# Substitutions in a minibinder against cyclic pyranopterin monophosphate synthase 2

The target is cyclic pyranopterin monophosphate synthase 2 from Mycobacterium tuberculosis, an enzyme of molybdenum cofactor biosynthesis. The site combines a helical surface with the edge of a neighboring β-strand, and the binder is a 76-residue miniprotein.

Target sequence: MARASGASDYRSGELSHQDERGAAHMVDITEKATTKRTAVAAGILRTSAQVVALISTGGLPKGDALATARVAGIMAAKRTSDLIPLCHQLALTGVDVDFTVGQLDIEITATVRSTDRTGVEMEALTAVSVAALTLYDMIKAVDPGALIDDIRVLHKEGGRRGTWTRR

Starting binder: MEIIYKKSDKFKEQAENALEIAKELLKEHGLEFGDDEDEIFVFIFEGDDENLAITAWKDENGEIDVSVSKVKYKKQ

The two are predicted to dock like this:
Amino acid sequence: MARASGASDYRSGELSHQDERGAAHMVDITEKATTKRTAVAAGILRTSAQVVALISTGGLPKGDALATARVAGIMAAKRTSDLIPLCHQLALTGVDVDFTVGQLDIEITATVRSTDRTGVEMEALTAVSVAALTLYDMIKAVDPGALIDDIRVLHKEGGRRGTWTRR
Amino acid sequence: MEIIYKKSDKFKEQAENALEIAKELLKEHGLEFGDDEDEIFVFIFEGDDENLAITAWKDENGEIDVSVSKVKYKKQ
């Protein structure tokens, strides 16, 4: 009966720590259907033309920057609950990290999917953030002034309120 | 992490069939997940102004899982 975000969620703090005192009831939330959830987040590494050229040609001493940052983002999404204390661990069904390499920046986009009771926007944000940190680490010897910027959720869907998209 | 590069212009097919393609490429290159639990393989398919990456690892159940990434290079 305590469905996704139905009337029972108006019981103050019901989705918080108070729900755990009714342990026999944990299965009883039941079963609001676990629904397919998707979130998209993005961020930007702003840097120099020299860094972009090195990334594009594979000239960085630590190796392939985009491949390394992508792996870091994927793994970070799966470990979001280790980093963000109030996030529960979720079984993700997909994490994809895309890049667009511009003249002075690299746009990072993470798409995360699950079939669960909560949205995955924090997982998408974490993937972008850690991918950006990894890019910075790999290029900082060349451009220590690079800027991680504009980390934000672009889109989420599958929740009770339907689709939200950043205008 | 081991990275394998290939030329391609079949990105949509590769993205849609990423798991099977990763399994085929692992077999083709004689690559296996060893004792190292965090071993990761990346297959990068290079086109003219974009790349597709298929990243493969073993999940907590020992099954091969994959992720698909697109890289676009702006020409300006």
């Amino acid at each position: 009966m305590a469905r996704a975000s139905g009337a029972s969620d108006y019981r103050s703090g019901e989705l918080s720590h108070q729900d755990e005192r009714g342990a026999a009831h944990m299965v009883d939330i039941t079963e609001k259907a676990t629904t397919k959830r998707t979130a998209v987040a993005a961020g930007i590494l702003r840097t120099s033309a020299q860094v972009v050229a090195l990334i594009s040609t594979g000239g960085l001493p630590k190796g392939d920057a985009l491949a390394t940052a992508r792996v870091a983002g994927i793994m970070a999404a799966k470990r979001t609950s280790d980093l963000i204390p109030l996030c529960h661990q979720l079984a993700l069904t997909g994490v994809d990290v895309d890049f667009t390499v511009g003249q002075l920046d690299i746009e990072i986009t993470a798409t995360v999917r699950s079939t669960d009771r909560t949205g995955v926007e924090m997982e998408a944000l974490t993937a972008v953030s850690v991918a950006a940190l990894t890019l910075y680490d790999m290029i900082k010897a060349v451009d220590p002034g690079a800027l991680i910027d504009d980390i934000r959720v672009l889109h989420k869907e599958g929740g009770r309120r339907g689709t939200w998209t950043r205008r | 992490m081991e990275i394998i590069y290939k030329k391609s212009d079949k990105f949509k097919e590769q993205a849609e069939n990423a798991l099977e393609i990763a399994k085929e490429l692992l077999k083709e290159h004689g690559l296996e997940f060893g004792d190292d639990e965090d071993e990761i393989f990346v297959f990068i398919f290079e086109g003219d102004d974009e790349n597709l990456a298929i990243t493969a690892w073993k999940d907590e159940n020992g099954e091969i899982d994959v992720s698909v990434s697109k890289v676009k290079y702006k020409k300006q």

Every structure and every effect on binding described here comes from computation, not experiment.

At the start, the binder's fourth strand runs along target residues Val95 to Val101, pairing through backbone hydrogen bonds. Its second and third strands face the target's helical residues Arg70, Val71, Ile74 and Lys78. Each round makes one substitution in the best design so far.

## Round 1: isoleucine 44 to methionine

Applied to the starting design, isoleucine 44 to methionine is predicted to strongly disfavor binding. Ile44, on the binder's second strand, only grazes target Asp64 and Ala67. With methionine, the binder cannot be placed reliably, so the contacts leave the loss unexplained. Ile44 stays.

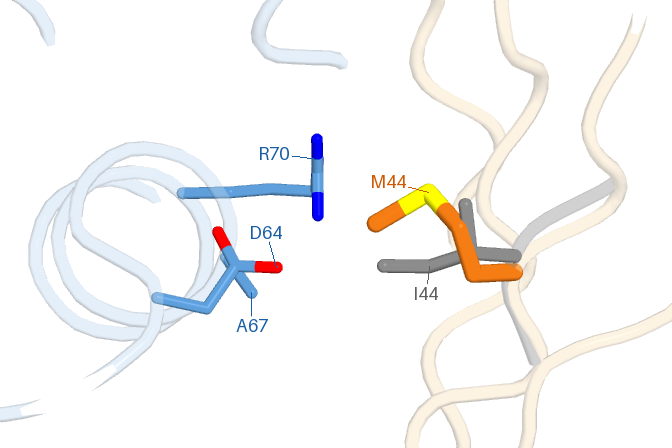
Isoleucine 44 (gray) to methionine (orange), with target Asp64, Ala67 and Arg70 (blue). These views use one predicted model apiece and draw its polar contacts as dashes; the discussion ignores those that don't recur across predictions.

## Round 2: serine 69 to threonine

The binder with serine 69 changed to threonine is expected to bind far less avidly than the starting design. Ser69, on the fourth strand, lies against target Arg70 and hydrogen-bonds to it and to the backbone of target Val97. The variant has no dependable modelled position, perhaps because threonine's extra methyl group crowds the paired strands. Serine is retained.

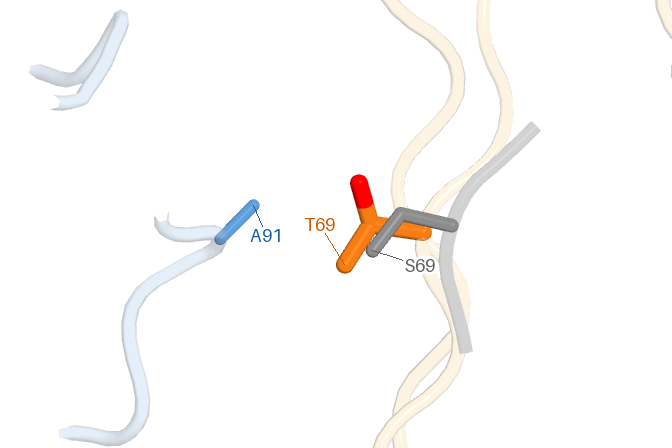
Serine 69 to threonine, with the old binder laid onto the new pose and target Ala91 drawn.

## Round 3: valine 71 to threonine

With valine 71 changed to threonine, the binder is predicted to hold the target far more firmly. This fourth-strand valine rests against target Leu66 and Phe99. Threonine has nearly the same shape, keeps both contacts and adds a hydrogen bond to target Arg70.

Elsewhere, binder Thr55 now meets target Ile74, and the backbone of binder Lys70 bonds to target Arg70. The gain probably comes from giving the arginine polar partners without sacrificing packing. Thr71 is carried forward.

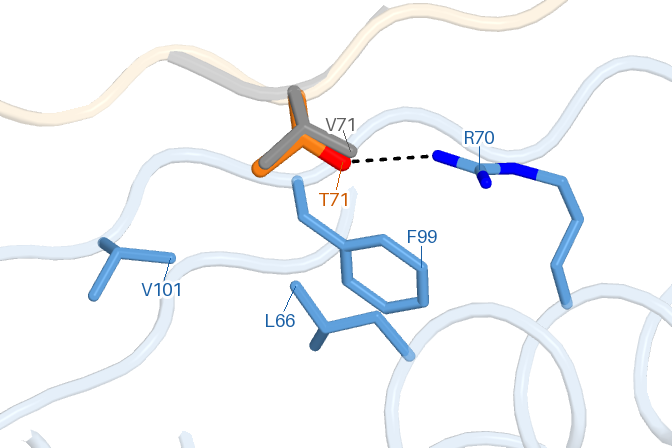
Valine 71 to threonine, with target Leu66, Arg70, Phe99 and Val101.

## Round 4: tyrosine 73 to phenylalanine

Applied to the best design so far, tyrosine 73 to phenylalanine is computed to be roughly neutral for binding. At this fourth-strand position, either ring lies against target Ser56 and Val101, suggesting that the hydroxyl contributes little. Binder Ile3 loses its contact with target Asp64. Tyr73 stays.

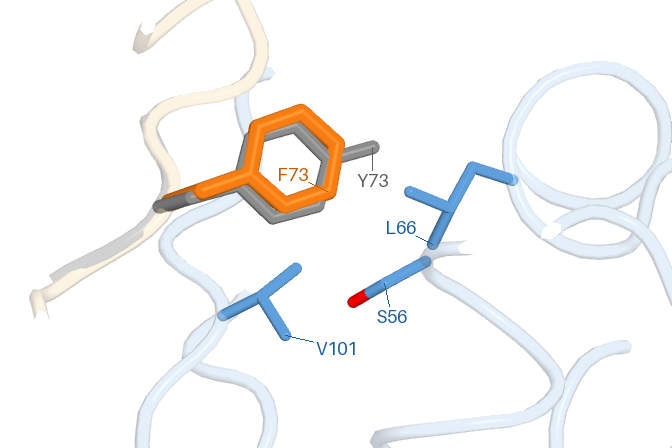
Tyrosine 73 to phenylalanine, with target Ser56, Leu66 and Val101.

## Round 5: serine 69 to threonine, alongside Thr71

Serine 69 to threonine, now in the Thr71 design, gives a binder expected to bind much less avidly than the best design so far. Serine bonds to target Arg70 and the Val97 backbone, whereas the threonine variant again finds no convincing placement. The substitution is dropped.

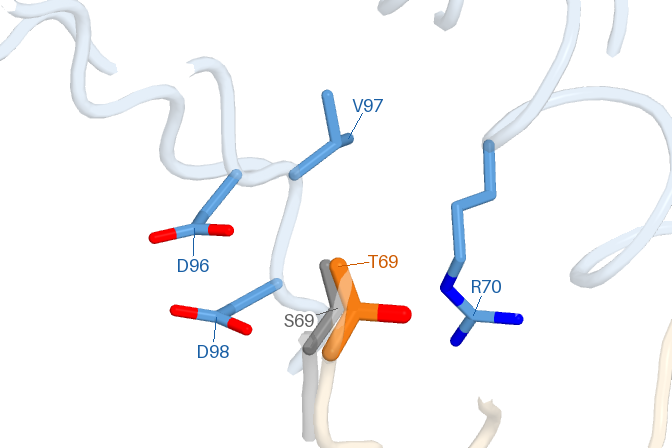
Serine 69 to threonine, with target Arg70, Asp96, Val97 and Asp98.

## Round 6: alanine 53 to aspartate

With alanine 53 changed to aspartate, the modelled binder holds the target more firmly. Ala53, on the third strand, already touches target Arg70. Aspartate preserves that contact and adds a salt bridge to the arginine's positive guanidinium group, the likely source of the gain. Asp53 joins Thr71 in the best design so far.

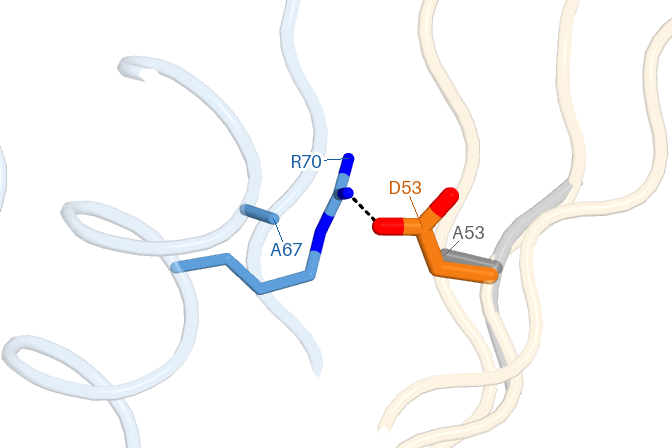
Alanine 53 to aspartate, with target Ala67 and Arg70.

## Round 7: tyrosine 73 to phenylalanine, alongside Asp53

In the Asp53 design, tyrosine 73 to phenylalanine leaves predicted binding about the same. The ring still meets target Ser56 and Val101. Binder Lys74 gains packing against target Val101, while binder Trp57 loses target Met75 and Lys78. Tyrosine is retained.

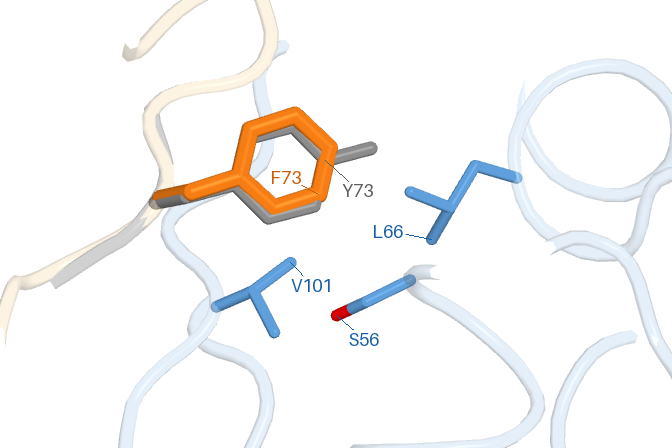
Tyrosine 73 to phenylalanine, beside target Ser56, Leu66 and Val101.

## Round 8: serine 69 to threonine, alongside Asp53 and Thr71

Changing serine 69 to threonine here is expected to make the binder far less avid than the best design so far. This time the contacts can be read. Threonine presses against target Arg70, Asp96 and Val97 and hydrogen-bonds to the arginine, but lacks serine's bond to the Val97 backbone.

Binder Val68 also loses its backbone bond to target Asp96, and binder Trp57 parts from target Met75 and Lys78. The branched side chain seems to disturb the strand pairing, despite making contacts of its own. Ser69 stays.

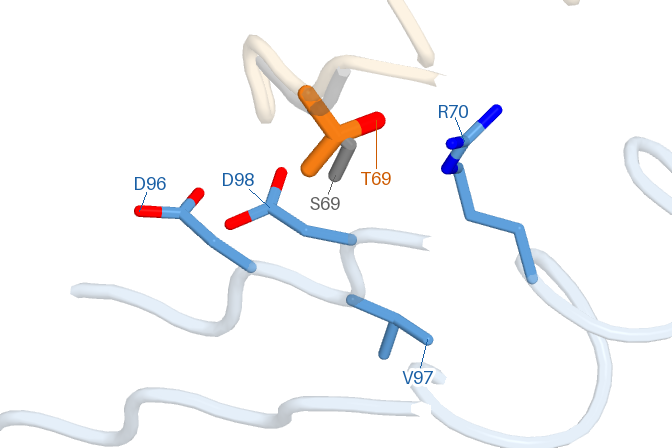
Serine 69 to threonine, beside target Arg70, Asp96, Val97 and Asp98.

## Round 9: isoleucine 44 to glutamine

With isoleucine 44 changed to glutamine, the binder is predicted to hold the target about as firmly. Like isoleucine, glutamine only skims target Asp64. Binder Met1 gains contact with target Ala67, while binder Tyr5 loses its bond to Asp64 and Trp57 its contact with target Lys78. Glutamine and methionine are similar in length, so size alone is unlikely to explain round 1. Ile44 stays.

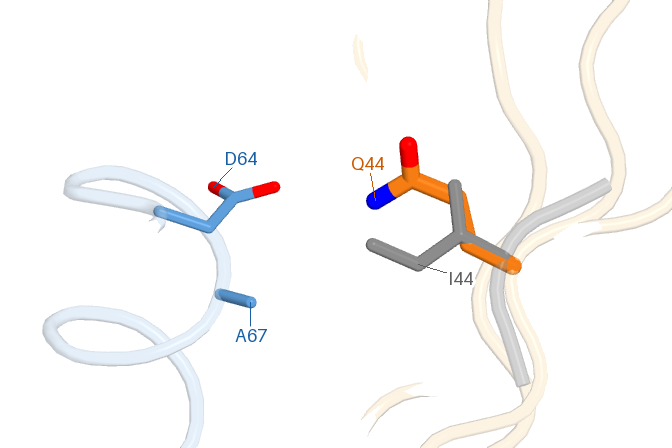
Isoleucine 44 to glutamine, with target Asp64 and Ala67.

## Round 10: lysine 75 to tyrosine

Lysine 75 to tyrosine is computed to be essentially neutral for binding. Lys75, in the binder's terminal loop, has no lasting contact with the target. Tyrosine reaches target Gly102 and Gln103, while binder Trp57 loses target Lys78. New packing at the rim brings no evident net benefit, and lysine is retained.

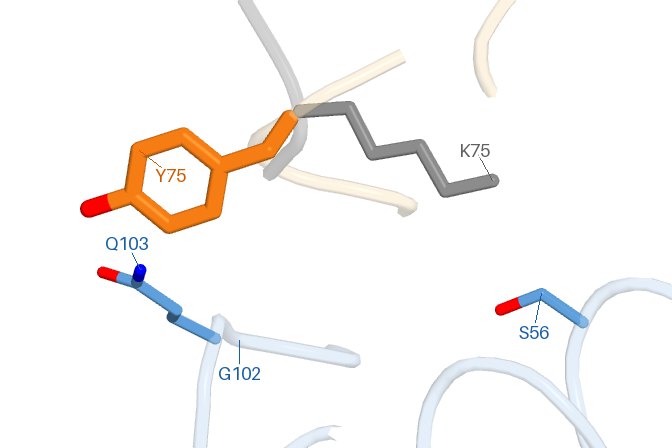
Lysine 75 to tyrosine, with target Ser56, Gly102 and Gln103.

## Round 11: aspartate 53 to isoleucine

The binder with aspartate 53 changed to isoleucine is expected to bind less avidly than the best design so far. Isoleucine still touches target Arg70 but cannot form the salt bridge, and binder Thr71 loses contact with target Phe99. Both alanine and isoleucine trail aspartate, which points to charge as the useful property. Asp53 stays.

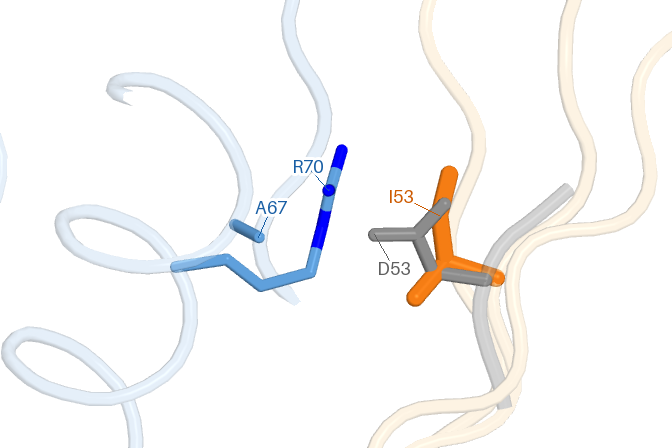
Aspartate 53 to isoleucine, with target Ala67 and Arg70.

## Round 12: tyrosine 73 to lysine

With tyrosine 73 changed to lysine, the modelled binder holds the target less firmly. Where the ring covers target Ser56 and Val101, lysine scarcely reaches Val101, and binder Val68 loses its backbone bond to target Asp96. Since phenylalanine is tolerated, the broad aromatic surface appears to be what matters. Tyr73 stays.

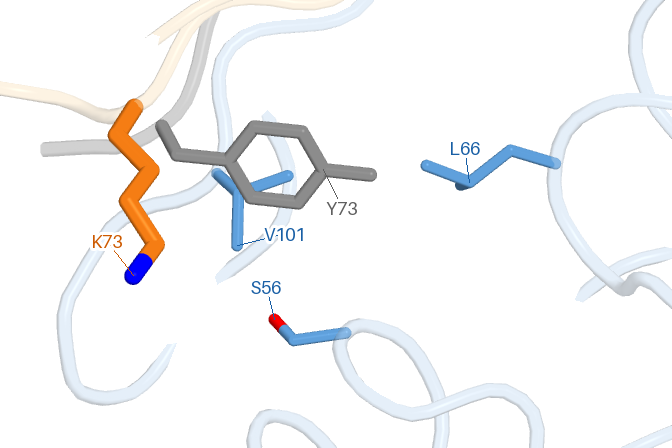
Tyrosine 73 to lysine, with target Ser56, Leu66 and Val101.

## Round 13: serine 67 to phenylalanine

Serine 67 to phenylalanine is predicted to strongly disfavor binding. Ser67, on the fourth strand, hydrogen-bonds to target Asp96 and the Val95 backbone. Phenylalanine trades those bonds for packing against target Ile74, Lys78 and Val95.

Binder Thr55 and Trp57 lose target Ile74, and binder Ile40 loses target Met75, while new contacts form around target Gly63 and Asp64. This pattern suggests that the bulky ring shifts the binder's sheet on the helix. Serine is retained.

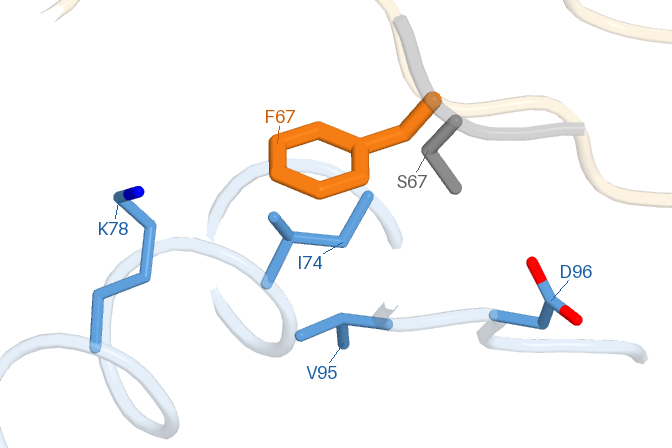
Serine 67 to phenylalanine, with target Ile74, Lys78, Val95 and Asp96.

## Round 14: lysine 70 to arginine

The binder with lysine 70 changed to arginine is expected to bind slightly more avidly than the best design so far. Before and after, this fourth-strand residue bonds through its backbone to target Arg70, Asp98 and Phe99, so the contacts do not explain the small gain. Binder Arg70 is carried forward.

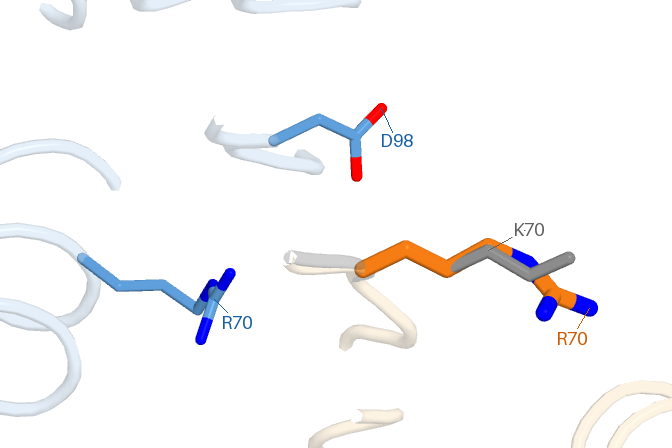
Binder lysine 70 to arginine, with target Arg70 and Asp98.

## Round 15: threonine 55 to tryptophan

With threonine 55 changed to tryptophan, the binder is predicted to hold the target far less firmly. Thr55, on the third strand, sits against target Ile74. No trustworthy arrangement emerges with tryptophan, plausibly because its large indole ring cannot fit between sheet and helix. Thr55 stays.

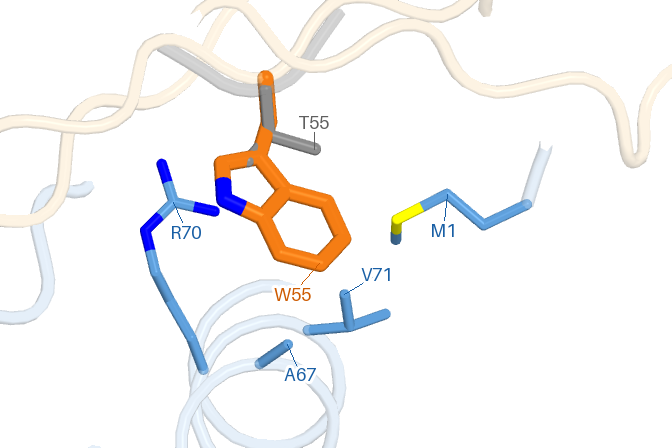
Threonine 55 to tryptophan, with the old binder laid onto the new pose and target Met1, Ala67, Arg70 and Val71 drawn.

## Round 16: isoleucine 40 to valine

Applied to the best design so far, isoleucine 40 to valine slightly favors predicted binding. Ile40, on the second strand, touches target Val71 and Met75. Valine keeps only the Val71 contact, while binder Ile3 gains one with target Asp64. The shorter side chain may let the sheet settle, though the contacts give no clear reason. Val40 is carried forward.

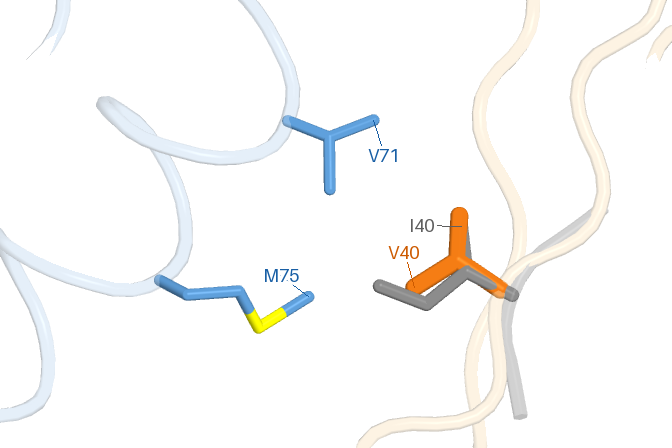
Isoleucine 40 to valine, with target Val71 and Met75.

## Round 17: serine 69 to glycine

The binder with serine 69 changed to glycine is expected to bind slightly more avidly than the best design so far. Glycine gives up serine's bond to the backbone of target Val97 and only brushes target Arg70, Val97 and Asp98, while binder Ser67 gains contact with target Ile74. Together with the threonine results, this suggests that small size matters more here than a hydroxyl. Gly69 is kept.

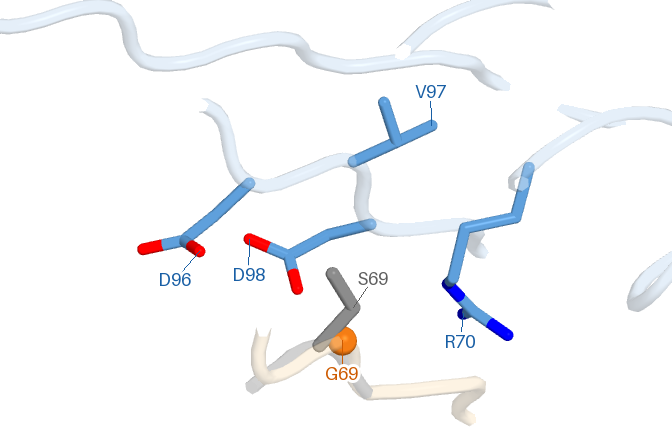
Serine 69 to glycine, with target Arg70, Asp96, Val97 and Asp98.

## The combined substitutions

The best design overall carries Val40, Asp53, Gly69, Arg70 and Thr71. It is predicted to bind far better than the starting design, and its interface is modelled with confidence.

Final binder: MEIIYKKSDKFKEQAENALEIAKELLKEHGLEFGDDEDEVFVFIFEGDDENLDITAWKDENGEIDVSVGRTKYKKQ

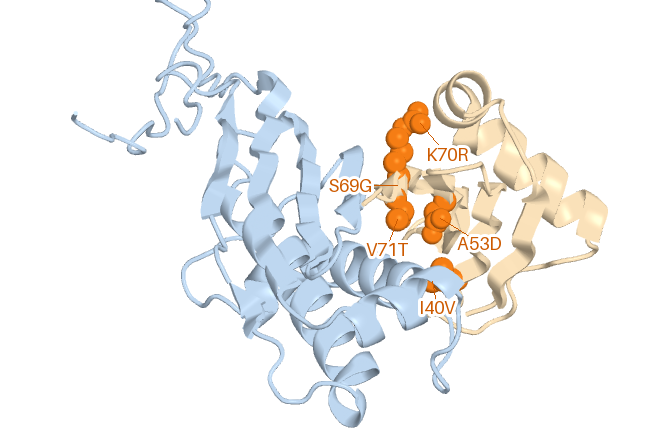
The final complex, with the target pale blue, the binder pale orange and the side chains that differ from the start as orange spheres.

## What this target wants from a binder

The predictions favor a binder strand paired with the target's strand edge through the backbones of binder residues 68, 70, 72 and 74. They also favor polar partners for target Arg70: a carboxylate at binder position 53, and a threonine at 71 that still packs against target Leu66 and Phe99.

Around this core, the models prefer glycine or serine at binder position 69, a small hydrogen-bonding residue at 67 and an aromatic ring at 73, with slight preferences for valine at 40 and arginine at 70. Binder Thr55 and Trp57 cover target Ile74, and salt bridges join binder Asp38 to target Arg79 and binder Lys74 to target Glu107, although no round tests those bridges.

The predictions argue against added bulk at binder positions 55, 67 and 69, where at 69 even one methyl group is costly. They also disfavor methionine at 44, removing the charge at 53 and replacing the ring at 73 with lysine.